# An antibody Fv against the Acidianus Pcc1-like subunit

The binder covered two helical stretches and an adjoining loop of the KEOPS complex Pcc1-like subunit from Acidianus, a surface mixing acidic and aliphatic side chains. All structures and binding outcomes described here came from computation, and none was measured.

Target sequence: MKANIKIVADSYYAKEIVESMKIDNVDIPKGMDIKMSYTKNQIIVELSIEVTSSKSILTLRNTADEILEQITLLNNLLQKKDR

Starting design: VH: EVKLEESGGGLVQPGGSMKLSCAASGFSIRVFKMDWVRQSPEKGLEWVAEIGKWTNNPAIHYAESVKGRFTVSRDDSKSSVYLQMNSLRAEDTGIYYCSGILKLYWGQGTLVTVSA VL: QVVLTQSPGIMSASPGEKVTITCSASSSSGSMYWFQQKPGTSPKLWIYSTSNLMSGVPARFRGSGSGTSYSLTISRMEAEDAATYYCQQRSKGTRTFGGGTKLEIK

Here is the predicted structure of the unmutated complex.
């Protein structure tokens, strides 16, 4: 049984953010798959985990929250740096 | 404004110990891995250590030249990263930078001189 | 362990000249990153994932390469481009820098 979360975030810096996150975020939780991609203006992250216990769901939620926080901060910093 | 600021450098004799600090201001570092990178005229930039994102058990990696002598740690409640350096050698001399947020931000560096 | 060899170690260029800095990797892994550092300042990420310019980097800069051979090119040298450039190969398990290339203006 798998559980999934999909994150879609708007960003002018989608490529830069996704490429950097792929390289620096290599410590993926056990049993989890994370796919990151982008369009011209959107970051797309698809997380899935094999559910083996209630801890699996907590791990999925916590990882998604971390990724959202990273995307939000990076987008704001890169926007501010450009201005 | 986001800033990283290193401190704790100075002069130390070979075999001595020193602890460096890196304080982040303007944001929390808890969701980013953080690095120590040193620089000398002879070797240029040299990666030293990496500490992973906030967790109870972050992933930690060291350059082979410092493994067993240096210990990296973090305190996310203080937005700080530390480098404990023991058994210092002359070749450890250099400017030590902390770097993070996907290498977008670097501190100004703190000078460590290991000399008799 | 991957060793990155940058060439040349030092070079000078006049305004308007084309500049090419090379970085050779001892083995093929990952993509290449470039950092610019001016005297008395910290390094700045300049080019990411081999060919992509960071925001605010002038369009005269170009990154290219694959496998074990990578380059940073400036189509027309400007005085503000005088700096030391470091390559870094970033991949799983790889965290090394090249020895640097000091670029001076004539």
């Amino acid at each position: 049984m798998k559980a999934n979360i999909k994150i879609v975030a708007d960003s002018y810096y989608a490529k830069e953010i996704v490429e950097s996150m792929k390289i620096d975020n290599v410590d993926i939780p056990k049993g989890m798959d994370i796919k990151m991609s982008y369009t011209k203006n959107q970051i797309i992250v698809e997380l899935s985990i094999e559910v083996t216990s209630s801890k699996s769901i907590l791990t999925l939620r916590n990882t998604a929250d971390e990724i959202l926080e990273q995307i939000t901060l990076l987008n704001n910093l890169l926007q501010k740096k450009d201005r | 404004e986001v800033k990283l600021e290193e401190s704790g450098g100075g002069l130390v004799q070979p075999g001595g110990s020193m602890k460096l600090s890196c304080a982040a201001s303007g944001f929390s570092i808890r969701v980013f891995k953080m690095d120590w990178v040193r620089q000398s005229p002879e070797k240029g930039l040299e990666w030293v250590a990496e500490i992973g994102k906030w967790t109870n058990n972050p992933a930690i990696h060291y350059a082979e030249s410092v493994k067993g002598r240096f210990t990296v740690s973090r305190d996310d409640s203080k937005s700080s990263v530390y480098l404990q350096m023991n058994s210092l050698r002359a070749e450890d001399t250099g400017i030590y930078y902390c770097s993070g947020i996907l290498k977008l931000y670097w501190g100004q560096g703190t000078l460590v001189t290991v000399s008799a | 362990q991957v060793v990155l060899t940058q060439s040349p170690g030092i070079m000078s260029a006049s305004p308007g000249e084309k500049v090419t800095i090379t970085c050779s990797a001892s083995s093929s892994s990952g993509s290449m990153y470039w950092f610019q550092q001016k005297p008395g300042t910290s390094p700045k990420l300049w080019i990411y994932s081999t060919s992509n310019l960071m925001s605010g980097v002038p369009a005269r800069f170009r990154g290219s390469g694959s496998g074990t051979s990578y380059s940073l090119t400036i189509s027309r040298m400007e005085a503000e481009d005088a700096a030391t450039y470091y390559c870094q190969q970033r991949s799983k398990g790889t965290r090394t820098f090249g020895g640097g290339t000091k670029l001076e203006i004539k």

Numbering is sequential along each chain, not by an antibody scheme. H: and L: mark the binder's heavy and light chains, and unprefixed residues belong to the target.

## The heavy-chain loops and the helical face

In round 1, H:p.Asn56Gln/H:p.Leu104Arg was predicted to boost binding, and the variant became the current lead. In CDR-H3, H:Leu104 had only grazed Leu74, Leu78 and Lys81, whereas the longer, cationic arginine formed a salt bridge with Glu16 and a hydrogen bond to Ser20. It was the likelier contributor, since neither residue at H:56 made a lasting contact.

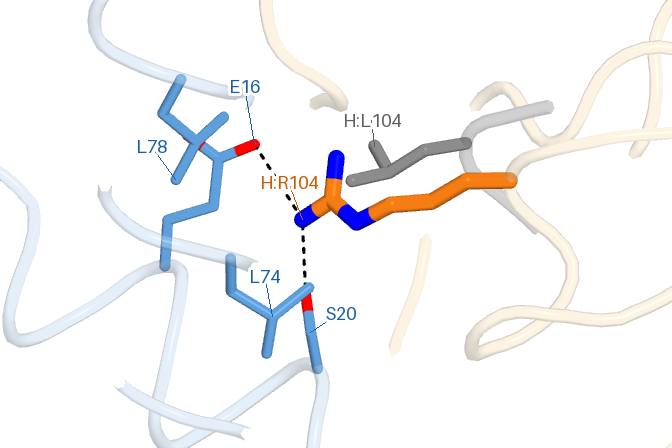
H:p.Leu104Arg with Glu16, Ser20, Leu74 and Leu78, showing the old side chain in gray, the new in orange and target residues in blue. Each close-up shows one of several predicted models, with close polar atoms joined by dashes; the discussion ignores those that don't recur across predictions.

Round 2 tested H:p.Phe27Tyr/H:p.Glu50Pro/H:p.Tyr105Glu/L:p.Tyr33Gln, and the modelled interface deteriorated sharply. H:105 traded packing against Leu77 for a salt bridge with Lys81, while H:27 in CDR-H1 lost Leu77 and scarcely reached Leu73. L:33 still met Ile23. Uncovering the leucines may have outweighed both the new charge pair and the removal of H:Glu50 from beside the like-charged Asp27.

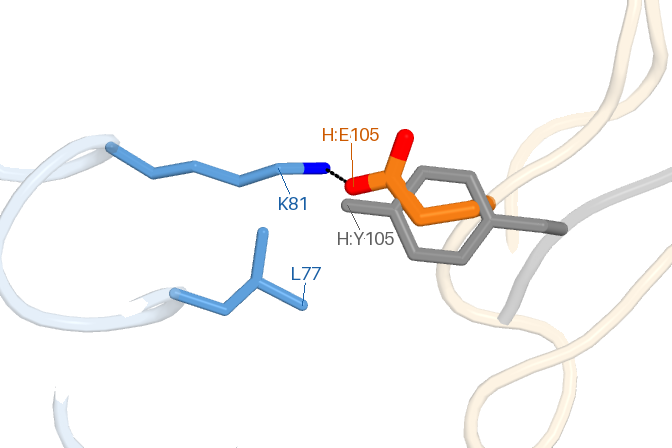
H:p.Tyr105Glu with Leu77 and Lys81.

The round 3 set, H:p.Ser28Arg/H:p.Lys33Pro/H:p.Thr55Ser/H:p.Leu102His, was predicted to be beneficial and was carried forward. In CDR-H3, H:His102 kept most of leucine's packing, exchanged Leu74 for Ile23, and added hydrogen bonds to Asp24 and Gln70. H:Arg28 paired with Glu69, which serine had hardly reached, and H:Ser55 in CDR-H2 gained hydrogen bonds to Glu66. H:Pro33 stayed against Asp24 but gave up lysine's salt bridge with Asp27. The new polar contacts plausibly suited this acidic surface, although no replacement was isolated.

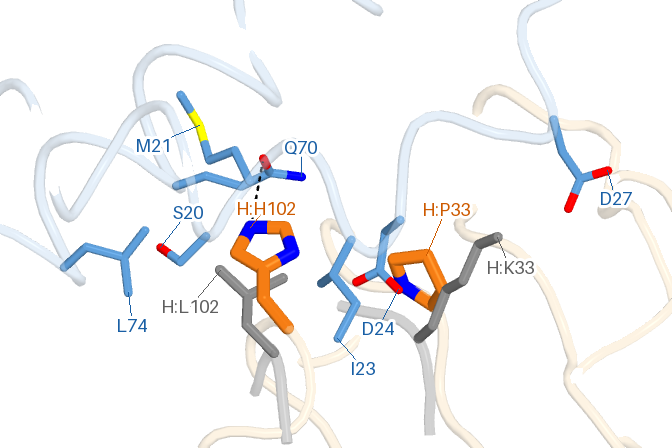
H:p.Leu102His/H:p.Lys33Pro with Ser20, Met21, Ile23, Asp24, Asp27 and Gln70.

H:p.His102Ile/H:p.Tyr105Ala, in round 4, was far inferior by the score. H:Ile102 retained only Ser20 and Ile23, and its nonpolar side chain could not reproduce histidine's hydrogen bonds. H:Ala105 was too short to cover Leu77. CDR-H3 thus lost two rings at once, and either loss could have mattered.

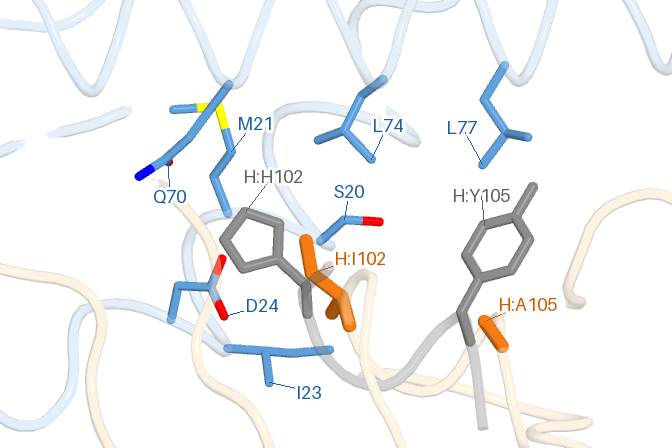
H:p.His102Ile/H:p.Tyr105Ala with Ser20, Ile23, Asp24, Gln70 and Leu77.

In round 5, H:p.Arg28Ile/H:p.Phe32Leu/H:p.Arg104Ser/L:p.Ser55Trp was predicted to diminish binding greatly. The arginine salt bridges with Glu69 and Glu16 disappeared, and H:32 kept Leu73 but lost Gln70. In CDR-L2, the bulky L:Trp55 lay against Lys81 and Asp82, whereas serine had made a backbone hydrogen bond to Glu16. The binder also shifted on the target, further obscuring individual effects.

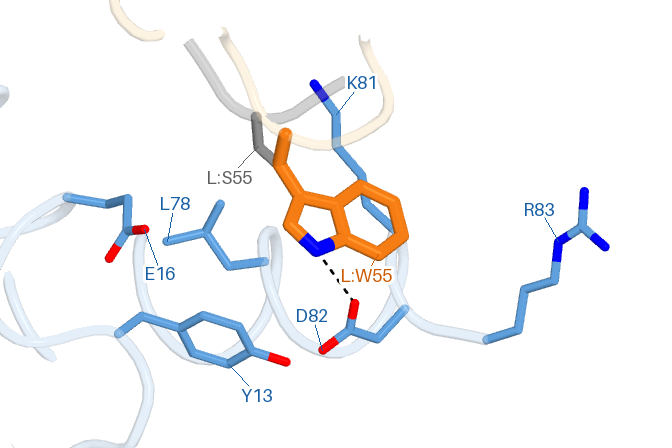
L:p.Ser55Trp with Glu16, Lys81 and Asp82.

Round 6 introduced H:p.Trp54Gln/H:p.Ile101Val/H:p.Lys103His/L:p.Ser91His, which was predicted to be strongly deleterious. H:Lys103 had rested on Ile23 and paired with Asp24, and the shorter, largely uncharged histidine did neither. H:Gln54 lost tryptophan's contact with Asn62, and H:Val101 no longer packed against Leu73. L:91 remained out of contact. Three smaller side chains apparently left the target less well engaged.

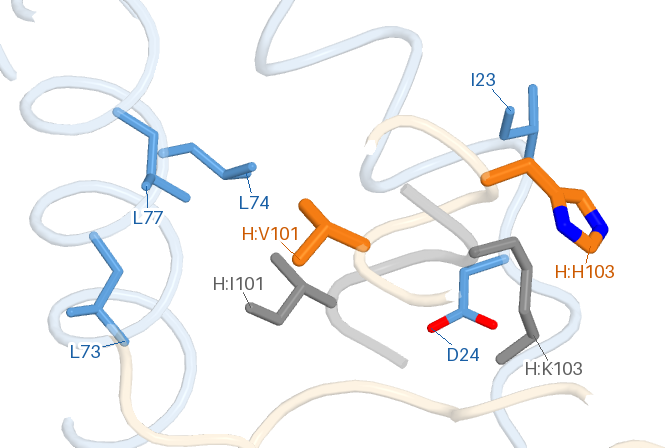
H:p.Ile101Val/H:p.Lys103His with Ile23, Asp24, Leu73, Leu74 and Leu77.

H:p.Arg28Asn/H:p.His102Phe was predicted to be neutral in round 7, and the round 3 design remained the current lead. H:Asn28 held Glu69 through a hydrogen bond instead of a salt bridge. H:Phe102 lacked histidine's hydrogen bonds but extended its packing to Gln70 and Leu74. This suggested that a flat ring suited the site, with broader packing perhaps compensating for lost polarity.

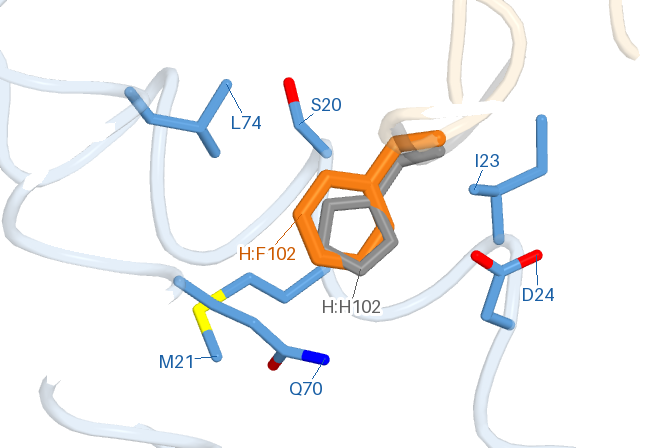
H:p.His102Phe with Ser20, Met21, Ile23, Asp24, Gln70 and Leu74.

## The light-chain edge and neighbouring heavy-chain loops

With H:p.Tyr105Val/L:p.Asn52Ser in round 8, the modelled interface deteriorated. H:Val105 fell short of Leu77, although H:Ile101 picked up contacts with Leu74 and Leu77. In CDR-L2, L:52 exchanged packing against Glu19 for a hydrogen bond to Lys15. Losing the ring at H:105 was again a plausible cause.

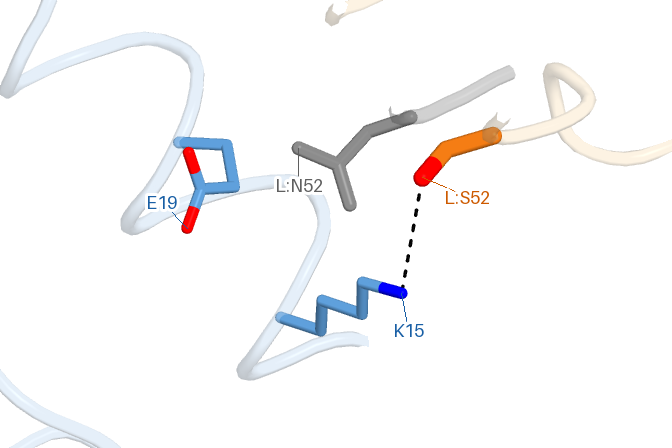
L:p.Asn52Ser with Lys15 and Glu19.

Round 9, H:p.Ser55Asp/L:p.Tyr33Leu, was predicted to be harmful. H:Asp55 bonded to Asn62 in place of serine's partner Glu66, possibly because the two carboxylates repelled each other. In CDR-L1, leucine met Ile23 as tyrosine had, so the contact changes pointed more toward the heavy-chain replacement.

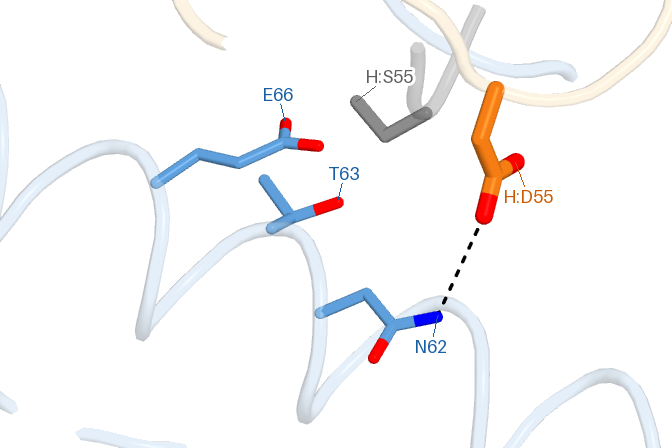
H:p.Ser55Asp with Asn62, Thr63 and Glu66.

In round 10, L:p.Asn52Ile/L:p.Met54Ala was superior by the score and gave the new current lead. L:Ile52 packed against Lys15 as well as Glu19, probably using the aliphatic stems of these charged residues. L:Ala54 gave up only a marginal contact with Glu16. Elsewhere, L:Tyr48 gained a hydrogen bond to the Glu16 backbone and H:His102 bonded to Ser20, while H:Arg104 lost its salt bridge.

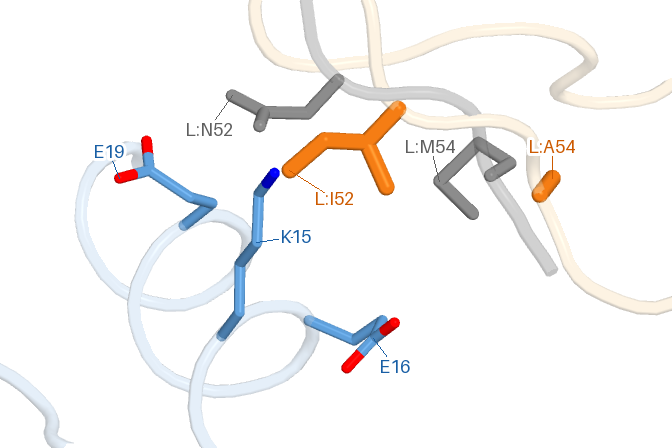
L:p.Asn52Ile/L:p.Met54Ala with Lys15, Glu16 and Glu19.

H:p.Ile101Ser/H:p.Tyr105Phe/L:p.Tyr33Gln/L:p.Tyr48Ile, tested in round 11, was predicted to be harmless but was not adopted. H:Phe105 still covered Leu77, suggesting that tyrosine's hydroxyl was dispensable, and L:Gln33 kept Ile23. The framework residue L:Ile48 retained packing against Glu16 and Glu19 but lost Ser20 and the backbone hydrogen bond. H:Ser101 surrendered isoleucine's packing against Leu73 and Leu77, which argued against H:101 being the main cause in round 6.

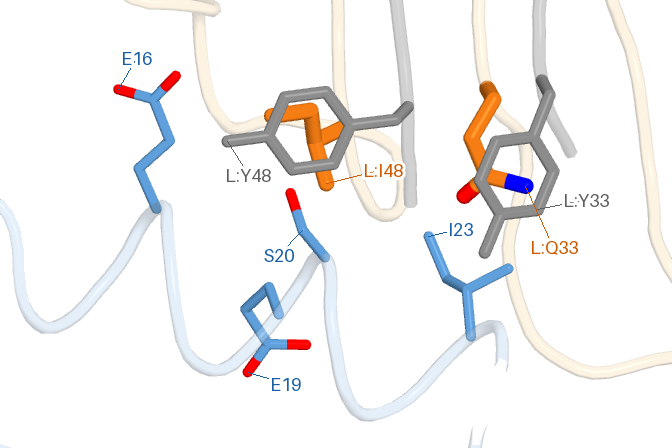
L:p.Tyr48Ile/L:p.Tyr33Gln with Glu16, Glu19, Ser20 and Ile23.

Round 12 combined H:p.His102Leu/H:p.Arg104Met and was predicted to diminish binding. Both new side chains packed against the target, but the hydrogen bonds from H:102 to Ser20, Asp24 and Gln70 vanished, as did that from H:104 to Ser20. Aliphatic packing alone seemed a poor substitute in this partly polar region between the helices.

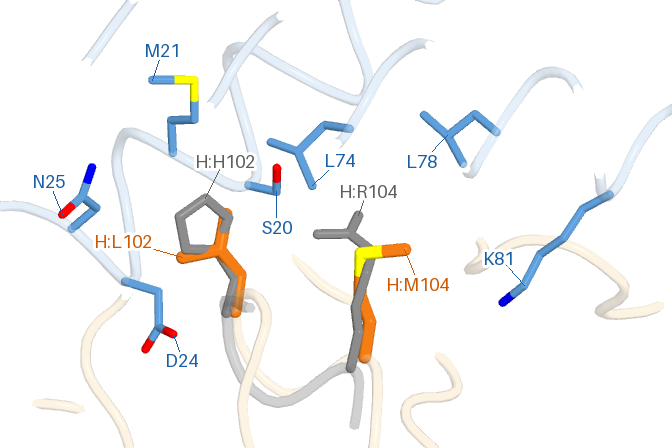
H:p.His102Leu/H:p.Arg104Met with Ser20, Met21, Asp24 and Leu74.

## CDR-H2 and the target loop

The single replacement H:p.Lys53Met improved the modelled interface in round 13 and was retained. Lysine had formed a salt bridge with Glu66, whereas the flexible, uncharged methionine lay against Asn25 and Gln70. Its neighbour H:Trp54 left Asn62 to pack against Asn25 and bond to the Val26 backbone, and H:Phe32 gained Leu74. A closer fit to the target loop apparently outweighed the lost charge pair.

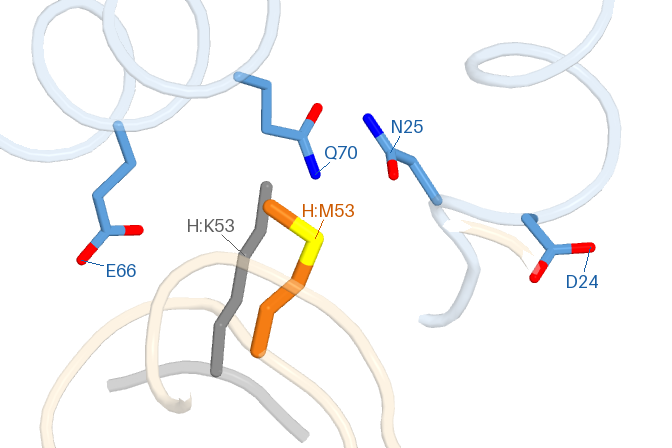
H:p.Lys53Met with Asp24, Asn25, Glu66 and Gln70.

In round 14, H:p.Arg28Val/H:p.Met53Leu/L:p.Ile52Leu/L:p.Arg95Asn was inferior by the score. Two salt bridges were removed, from H:28 to Glu69 and from L:95 in CDR-L3 to Asp24. The branched H:Leu53 kept Asn25 but missed Gln70, while L:Leu52 preserved both of isoleucine's partners. Reduced charge pairing was a likely factor, even though H:Arg30 took over Glu69.

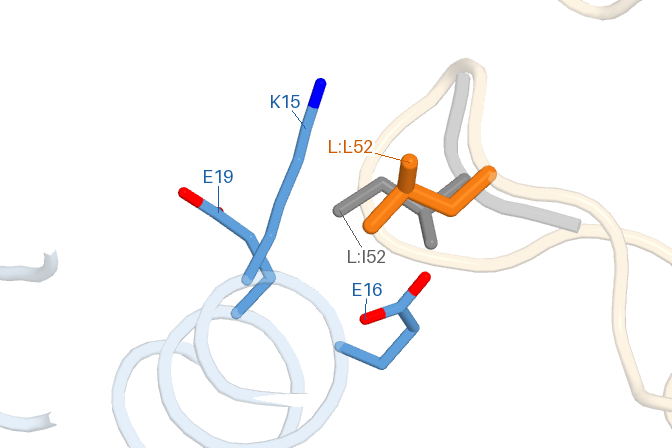
L:p.Ile52Leu with Lys15, Glu16 and Glu19.

H:p.Met53Lys/L:p.Met32Val was predicted to be deleterious in round 15. The restored lysine left Asn25 and Gln70 to pair with Asp24 and lie against Glu66, and H:Trp54 lost its hold on Asn25 and Val26. L:32 made no persistent contact in either form. The result mirrored round 13, although an indirect light-chain effect could not be excluded.

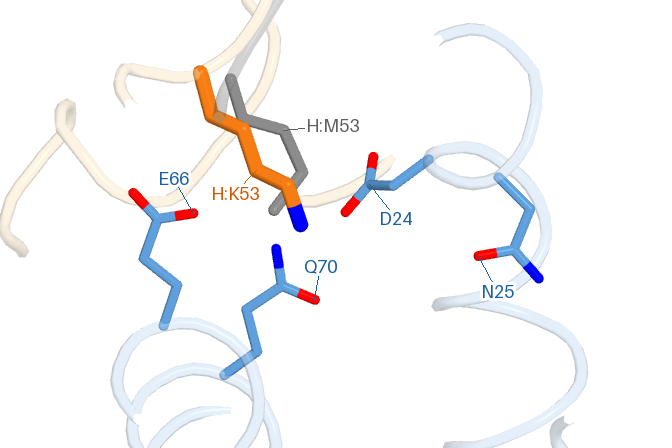
H:p.Met53Lys with Asp24, Asn25, Glu66 and Gln70.

## The whole interface

The round 13 design was the best overall, combining the replacements of rounds 1, 3, 10 and 13. It was far superior to the starting design by the score, and its interface was predicted with confidence.

Final design: VH: EVKLEESGGGLVQPGGSMKLSCAASGFRIRVFPMDWVRQSPEKGLEWVAEIGMWSQNPAIHYAESVKGRFTVSRDDSKSSVYLQMNSLRAEDTGIYYCSGIHKRYWGQGTLVTVSA VL: QVVLTQSPGIMSASPGEKVTITCSASSSSGSMYWFQQKPGTSPKLWIYSTSILASGVPARFRGSGSGTSYSLTISRMEAEDAATYYCQQRSKGTRTFGGGTKLEIK

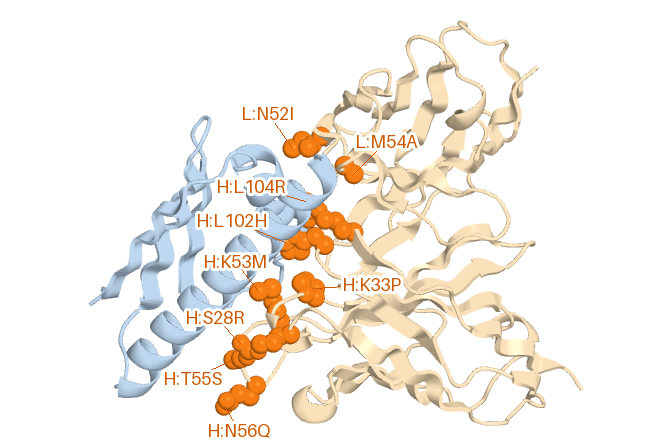
The final complex, with the target in pale blue, the binder in pale orange and side chains that differ from the start as orange spheres.

The predictions favored a ring at H:102, histidine or phenylalanine, against Ser20, Met21 and Asp24. They also favored aromatic cover for Leu73, Leu74 and Leu77, supplied by H:Phe27, H:Phe32 and tyrosine or phenylalanine at H:105. At the target loop, they preferred methionine at H:53 beside H:Trp54. That was the only replacement tested alone, so the other preferences remain inferences from combinations.

Around this core, the favored designs offered polar partners: arginine or asparagine at H:28 for Glu69, arginine at H:104 for Ser20, and the cationic H:Lys103 and L:Arg95 for Asp24. Isoleucine at L:52 covered Lys15 and Glu19. The predictions argued against aliphatic residues at H:28 or H:102, nonaromatic residues at H:105, an acid at H:55 near Glu66, and salt bridges bought at the expense of packing.